The starting design is a helical minibinder of 67 residues, and the model cannot settle on how it sits against its target, a STAS/SEC14 domain-containing protein from Cytophagales. All structures and changes in binding described here come from prediction, with nothing measured.

The target, which may be one domain of the full protein: MNQISEIKGKSLLREKNLEVTYDPDTNILFCRWIGFQNKEKIMTSGKKILELFKQQKNCAKILNDNREVTGPWQDAAEWTAKEWFPQMEKAGLKHFAWIFSDNIFAELSAKSAQPSSDIVTTFKSFNEAVEWLNSKP

The starting binder: DLIKIIEKLIKEAEKLIKKLGIKQEKDIIEHYIKKLEENKNDDEKLEELKELIEANIKFVKKLLKKQ

Co-folded model of the target and the binder:
């Protein structure tokens, strides 16, 4: 299913494996990952997210939606936890809402990719993630 | 033949995932079969499915070694 989420905002990136949207009313950067993600795709797309995040004035909030991710990506977990998240935090990321995939192998990969900091909170639904992010400054 | 390669990978994945003893086994295998049928005429999507199943086999083997 390749259904695009009905996120209000400006589309910043629309690629086969990743869609990024920014809502300037809520200051949330929405990242929707789609399909199988190998290490090279994750590193390339993660760097694109970092650059887009830096371009948004006063953005400190990301909703990361993995519901459409379909396989393991644990080979990228260390890079994500130890390289990507610290770079995002240095760029101003304060609150990261992560909706895990229902795919067990993708879920285990995401659990392995957690940063040492406390910026990540996990959710099962999009609405709960958005409500949580909107409760933050 | 890419379809036959994927069919073989699905059977291998089924055997390995069954050894894990997880309740999601049948759902995972049914998903692969559905994707194969849906994408029979799309070589790009078939290559993606092949890569997905190969990655799952590799990960399952790693998990089984930790048991």
């Amino acid at each position: 299913m390749n259904q695009i989420s009905e996120i209000k905002g400006k589309s910043l990136l629309r690629e086969k494996n990743l869609e990024v949207t920014y809502d300037p009313d809520t200051n949330i950067l929405f990242c929707r990952w789609i399909g199988f993600q190998n290490k090279e795709k994750i590193m390339t797309s993660g760097k694109k997210i970092l650059e887009l995040f830096k371009q948004q004035k006063n953005c400190a909030k990301i909703l990361n939606d993995n519901r459409e991710v379909t396989g393991p990506w644990q080979d990228a977990a260390e890079w994500t936890a130890k390289e990507w998240f610290p770079q995002m935090e240095k760029a101003g990321l304060k609150h990261f809402a992560w909706i895990f995939s229902d795919n067990i192998f993708a879920e285990l990969s995401a659990k392995s990719a957690q940063p040492s900091s406390d910026i990540v909170t996990t959710f099962k639904s999009f609405n709960e993630a958005v409500e949580w992010l909107n409760s933050k400054p | 033949d890419l379809i036959k390669i994927i069919e073989k990978l699905i059977k291998e994945a089924e055997k390995l995932i069954k050894k894990l003893g997880i309740k999601q086994e049948k759902d995972i295998i049914e998903h692969y079969i559905k994707k194969l049928e849906e994408n029979k005429n799309d070589d790009e999507k078939l290559e993606e499915l092949k890569e997905l199943i190969e990655a799952n086999i590799k990960f399952v083997k790693k998990l089984l070694k930790k048991q």

Each step mutates the working design, meaning the best design found up to that point.

The first step, Lys45Ala, gives a better predicted binder and is carried forward. The binder now takes up a defined position on the target, although Ala45, in its third helix, makes no consistent contact there. Alanine favors helix formation, and removing a lysine makes the binder less positive, so the benefit may come through the fold or the overall charge. No direct contact accounts for it.

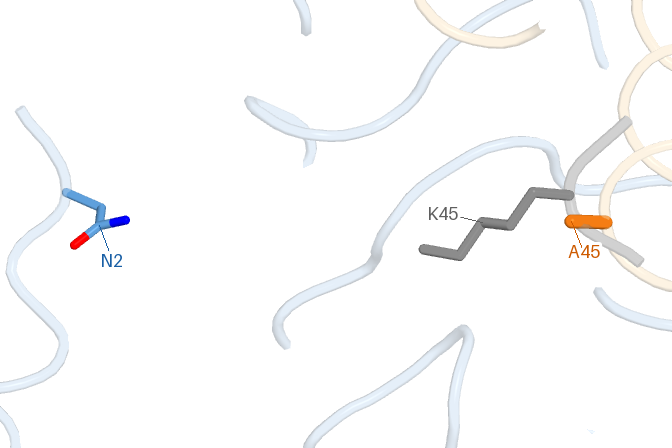
Lys45Ala is shown with the old side chain in gray, the new one in orange and target residue Asn2 in blue. Each close-up shows one of several predicted models, with close polar atoms joined by dashes; some don't hold up in repeat predictions, and the text doesn't count them.

Glu48Gln, also in the third helix, is predicted to weaken binding greatly. In the working design, Glu48 forms salt bridges with the target's Lys16 and Lys41, whereas the glutamine variant has no reliable placement. Glutamine is nearly the same size as glutamate and can still form hydrogen bonds, but it is uncharged. This suggests that the negative charge is what matters beside these lysines, and Glu48 stays.

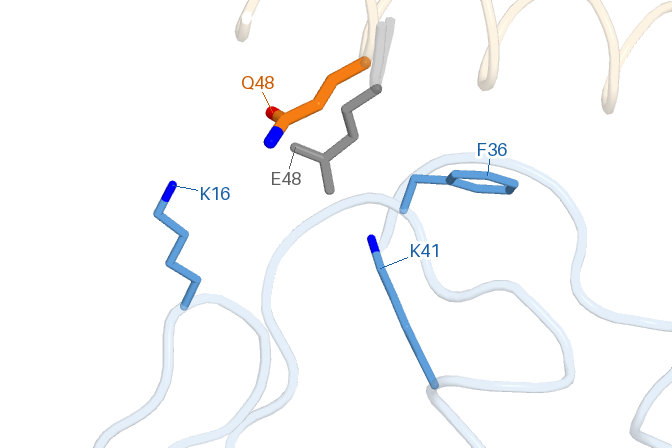
Glu48Gln is shown with target residues Lys16, Phe36 and Lys41.

One helical turn along, Glu51Asp makes a poorer predicted binder and is dropped. Both glutamate and aspartate rest against the target's Phe36, so the charge and the contact partner are unchanged. Aspartate is one methylene shorter and less favorable in a helix. It may offer the aromatic ring less surface or loosen the helix, but the contacts alone do not explain the loss.

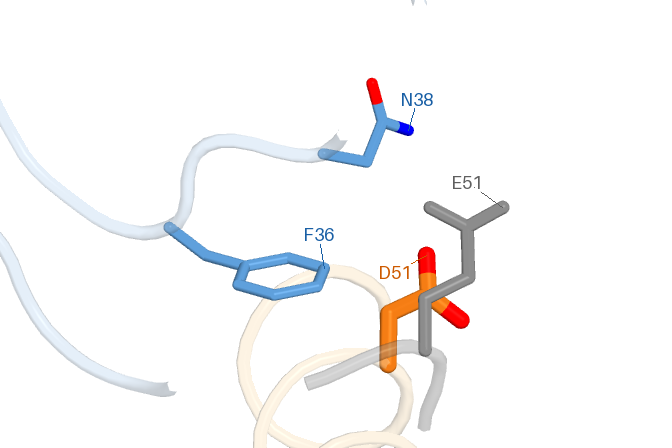
Glu51Asp appears alongside the target's Phe36 and Asn38.

With Val60Ile, the design is much less likely to bind, by the model. Val60 lies late in the third helix, against the target's Phe105, and with isoleucine there the model can no longer place the binder with confidence. Both side chains are hydrophobic and branch at the beta carbon, so a plausible reading is that the fit leaves little room for an extra carbon. Valine is retained.

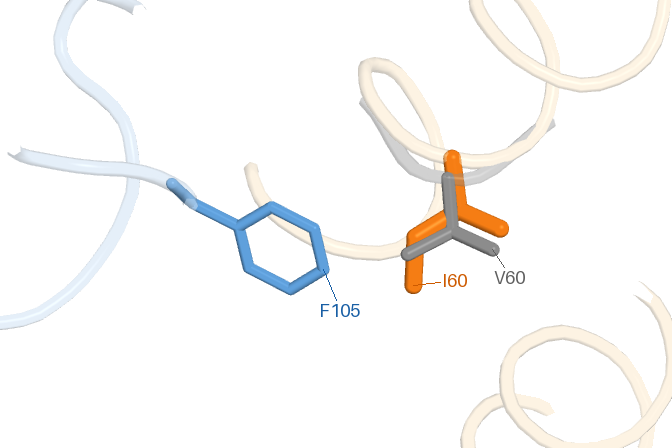
Val60Ile is drawn with the target's Phe105.

The next step, Leu52Glu, is predicted to be beneficial. Leu52, in the middle of the third helix, lies against the target's Phe36. Glutamate preserves that contact and adds a hydrogen bond to the target's Thr70, which suits a side chain with a nonpolar stem and a polar tip. Elsewhere, the binder's His31 comes against Thr70 and its Glu51 gains a hydrogen bond to the target's Asn38, so the whole binder may be better seated. Glu52 joins Ala45 in the working design.

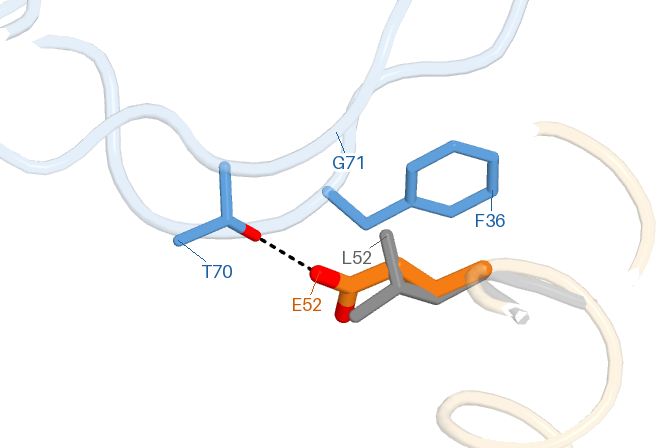
Leu52Glu is shown with target residues Phe36, Thr70 and Gly71.

Asn56Lys is predicted to be strongly deleterious. Asn56 sits on the same face of the third helix and contacts the target's Phe105, but the lysine variant finds no dependable binding position. Lysine brings a long, positively charged side chain to a spot beside an aromatic ring, where partly burying the charge could be costly and the length hard to accommodate. The mutation is discarded.

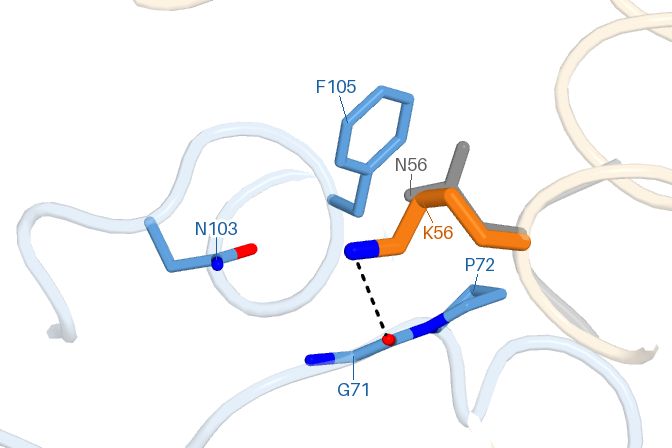
Asn56Lys appears with the target's Gly71, Pro72, Asn103 and Phe105.

Glu52Phe yields a far poorer predicted binder. The new ring lies against the target's Phe36, Thr70 and Gly71, but it cannot make the hydrogen bond that glutamate makes to Thr70. The binder also loses the contact between its His31 and Thr70, and the salt bridge from its Glu48 to the target's Lys41. The bulky ring seems to reach more of the target locally while disturbing the fit around it, and the working design keeps glutamate.

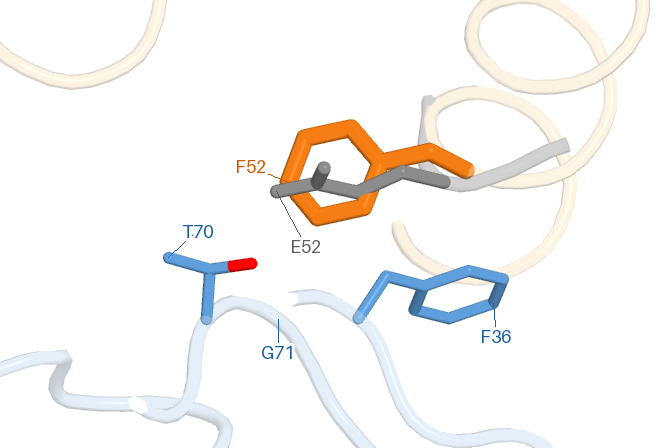
Glu52Phe is drawn with target residues Phe36, Thr70 and Gly71.

At the neighboring position, Glu51Tyr is predicted to weaken binding and is not kept. Glu51 both leans on the target's Phe36 and hydrogen-bonds to its Asn38, while tyrosine only grazes Phe36 and loses the hydrogen bond. The salt bridge between the binder's Glu48 and the target's Lys16 goes too. Placing one aromatic ring near another does not ensure that they stack, and here the exchange appears to give up polar contacts for little return.

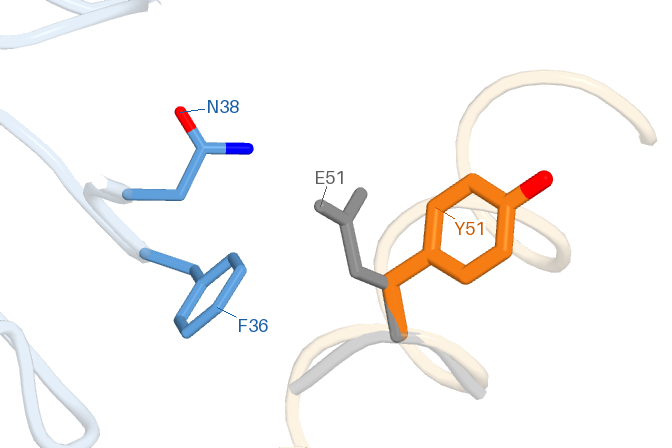
Glu51Tyr is shown with the target's Phe36 and Asn38.

Combining Glu48Gln, Glu51Tyr and Asn56Met makes the design far less likely to bind, by the model. Gln48 has only a glancing contact with the target's Lys41, in place of the salt bridges to Lys16 and Lys41. Tyr51 lies against the target's Phe36 and Asn38 without the hydrogen bond, and Met56 reaches the target's Pro72 as well as Phe105. The first two mutations are each unfavorable alone, so lost polar contacts are a likely cause. The effect of methionine cannot be separated out, and none of the three is adopted.

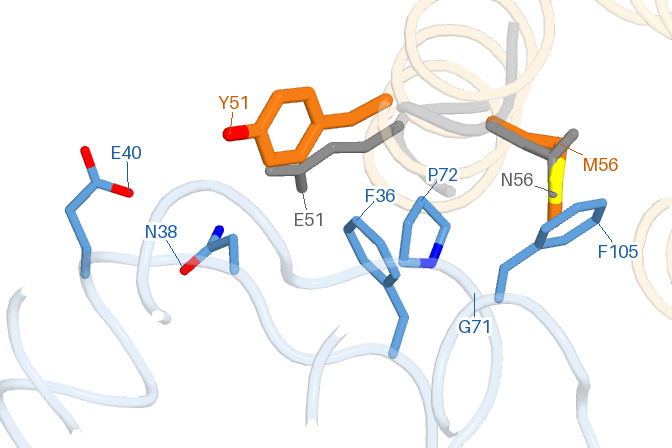
Glu51Tyr and Asn56Met are shown with target residues including Phe36, Asn38, Pro72 and Phe105.

Ile17Leu, Gln24Met and Glu51Ala, one in each helix, are together predicted to be highly deleterious. In the working design, Ile17 brushes the target's Phe105, Gln24 rests on its Ile104, and Glu51 engages its Phe36 and Asn38. The variant cannot be placed reliably and is set aside. Alanine cannot supply the side-chain hydrogen bond to Asn38, which may contribute, but any of the three mutations could be responsible.

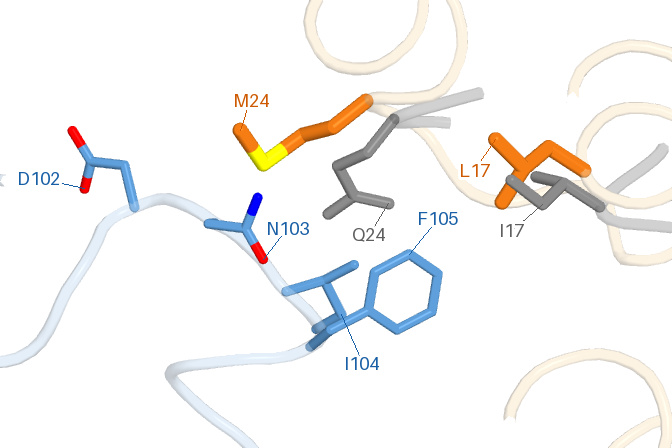
Gln24Met and Ile17Leu appear with the target's Asp102, Asn103, Ile104 and Phe105.

A step with Ile22Val, Glu51Gln and Glu52Lys gives a much poorer predicted binder. Ile22, in the loop between the first two helices, makes light contact with the target's Ile104 and Phe105, while the two glutamates lie on its Phe36 and bond to Asn38 and Thr70. After the mutations, the binder's position is uncertain. Neutralizing one acid and reversing the charge of the next may suit this lysine-bearing part of the target badly, though no single mutation is isolated. The working design is unchanged.

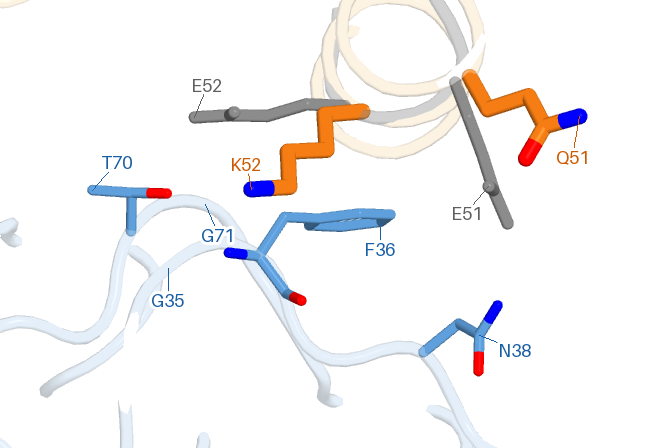
Glu52Lys and Glu51Gln are shown with the target's Phe36, Asn38, Thr70 and Gly71, with the variant overlaid on the earlier design's pose.

Gln24Met, Glu51Phe and Val60Ile together are predicted to weaken binding sharply and are rejected. The original residues contact the target at Ile104, at Phe36 and Asn38, and at Phe105, respectively, and the variant has no convincing arrangement on the target. Val60Ile has a similar effect alone in an earlier working design, so it may be enough to explain this result. Little can be concluded about the other two mutations.

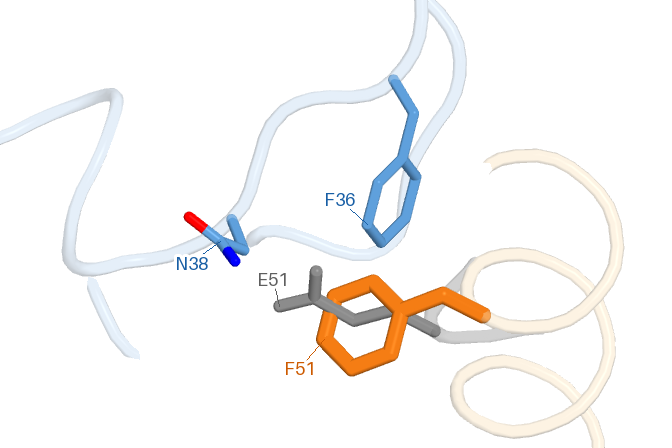
Glu51Phe is drawn with target residues Phe36 and Asn38.

Glu48Asp is predicted to be neutral, so the working design keeps glutamate. The shorter aspartate holds the salt bridge to the target's Lys16 but gives up the one to Lys41. Glu48Gln, which preserves length and removes charge, fares far worse. The comparison suggests that position 48 needs an acid, but that the acid need not reach both lysines.

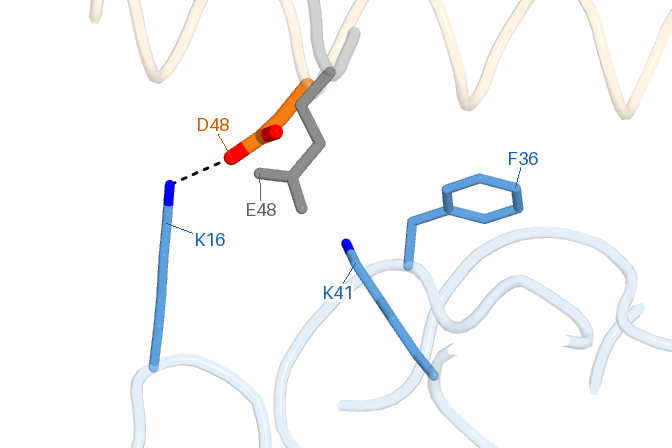
Glu48Asp appears with the target's Lys16, Phe36 and Lys41.

Glu52Pro produces a far better predicted binder and enters the working design. Proline keeps the contact with the target's Phe36, but the hydrogen bond to its Thr70 disappears, as does the salt bridge from the binder's Glu48 to the target's Lys41. These contacts do not explain the gain. Proline lacks a backbone amide hydrogen and usually disrupts the middle of a helix. It might bend this one in a helpful way, but that is conjecture and a poor basis for a general rule.

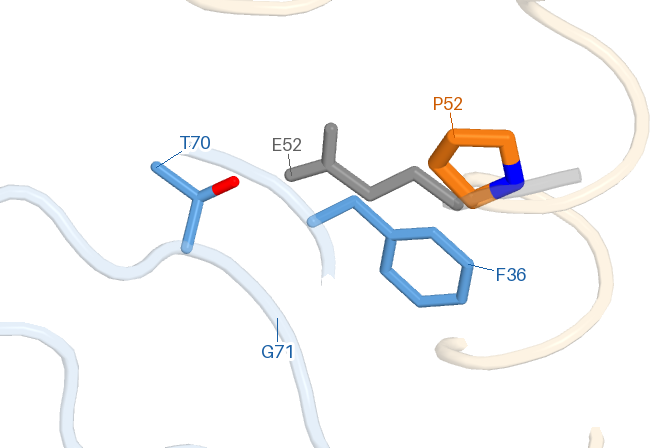
Glu52Pro is shown with target residues Phe36, Thr70 and Gly71.

Ile22Val, Pro52Glu and Asn56Thr together are predicted to strengthen binding, and all three are carried forward. Ile22 by now rests against the target's Phe105, whereas the smaller Val22 only skims Ile104. The restored Glu52 lies against the target's Phe36 and Thr70 and regains its hydrogen bond to Thr70, and Thr56 keeps the contact with Phe105. The binder's Glu48 again pairs with the target's Lys41, and its Ala55 now meets the target's Pro72.

This design differs from the earlier Glu52 working design only by Val22 and Thr56, so that pair accounts for the predicted improvement over it, in unknown shares. Threonine is compact and has a methyl group that could suit the Phe105 ring, while a smaller loop residue could let the helices settle differently.

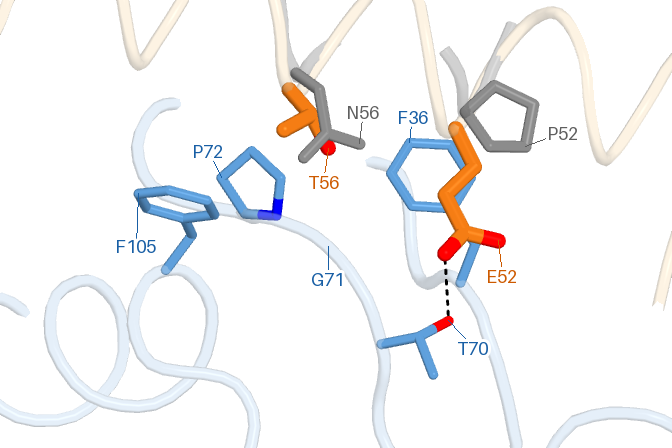
Pro52Glu and Asn56Thr are drawn with the target's Phe36, Thr70, Gly71, Pro72 and Phe105.

Glu52Tyr leaves the design less likely to bind, by the model, and is dropped. Like phenylalanine, tyrosine spreads over the target's Phe36, Thr70 and Gly71, and despite its hydroxyl it makes no hydrogen bond to Thr70. Proline does well without that bond, so its absence is unlikely to be the whole explanation. A reading that fits both aromatic variants is that a large, rigid ring is awkward in this space.

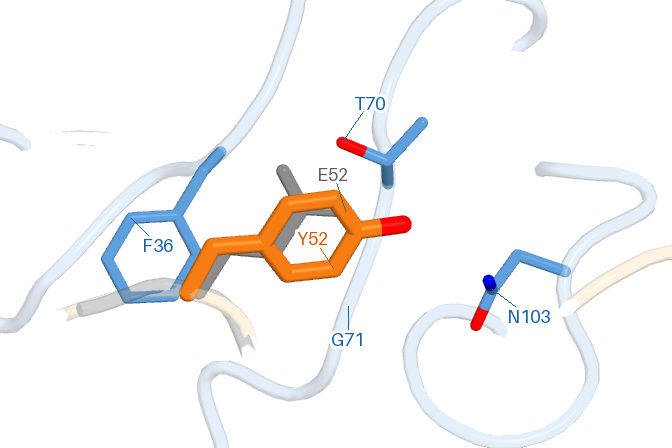
Glu52Tyr appears with target residues Phe36, Thr70, Gly71 and Asn103.

Leu20Phe, near the end of the first helix, is predicted to leave binding about the same. Leucine and phenylalanine each lie against the target's Phe105, and the ring gains no new partner. This position seems to tolerate a larger hydrophobic side chain without profiting from it, so leucine stays.

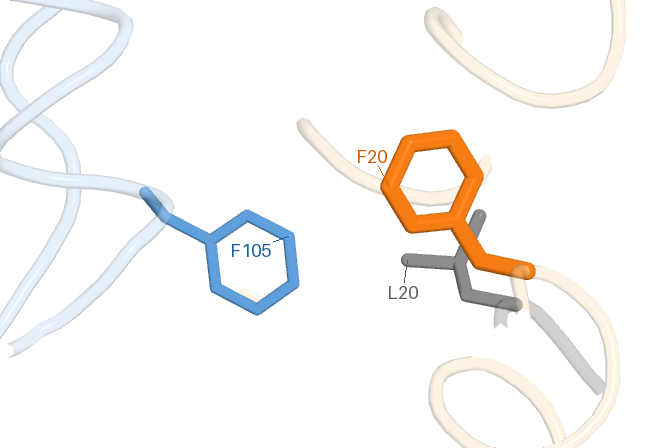
Leu20Phe is shown with the target's Phe105.

The best design overall carries Ile22Val, Lys45Ala, Leu52Glu and Asn56Thr. It is a far better predicted binder than the starting design, and its interface is modelled with confidence.

Its sequence: DLIKIIEKLIKEAEKLIKKLGVKQEKDIIEHYIKKLEENKNDDEALEELKEEIEATIKFVKKLLKKQ

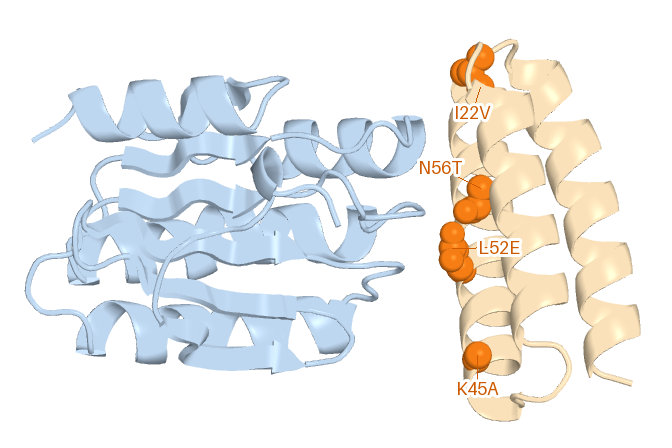
The whole final complex is shown with the target in pale blue, the binder in pale orange and the side chains that differ from the start as orange spheres.

Against this target, the predictions favor a binder that surrounds the target's Phe105 with mostly hydrophobic side chains from all three helices: Ile17, Leu20, Ile28, Thr56, Phe59, Val60 and Leu63. Phe59 also reaches the target's Pro72, Gln74 and Leu108, and the binder's Gln24 covers the target's Ile104. Position 20 accepts leucine or phenylalanine, but the third helix appears less forgiving. The model favors a compact, uncharged residue at 56 and valine at 60, and it disfavors lysine at the former and isoleucine at the latter.

Around the target's Phe36, the predictions favor side chains that combine packing with hydrogen bonding. The binder's Glu51 and Glu52 both lie on that ring while bonding to the target's Asn38 and Thr70, respectively. They are supported by the binder's Ala55, against Phe36 and Pro72, and its His31, against Thr70. Full-length glutamate is the best residue tried at 51, and proline is a favorable but unexplained alternative at 52. Aromatic rings are best avoided at both positions.

The predictions also favor acids facing the target's lysines, with the binder's Glu44 paired to Lys16 and Glu48 to Lys41 in the final design. Position 48 takes glutamate or aspartate but fares badly as a neutral amide, and nearby position 45 does better as alanine than as lysine, even without a lasting contact of its own.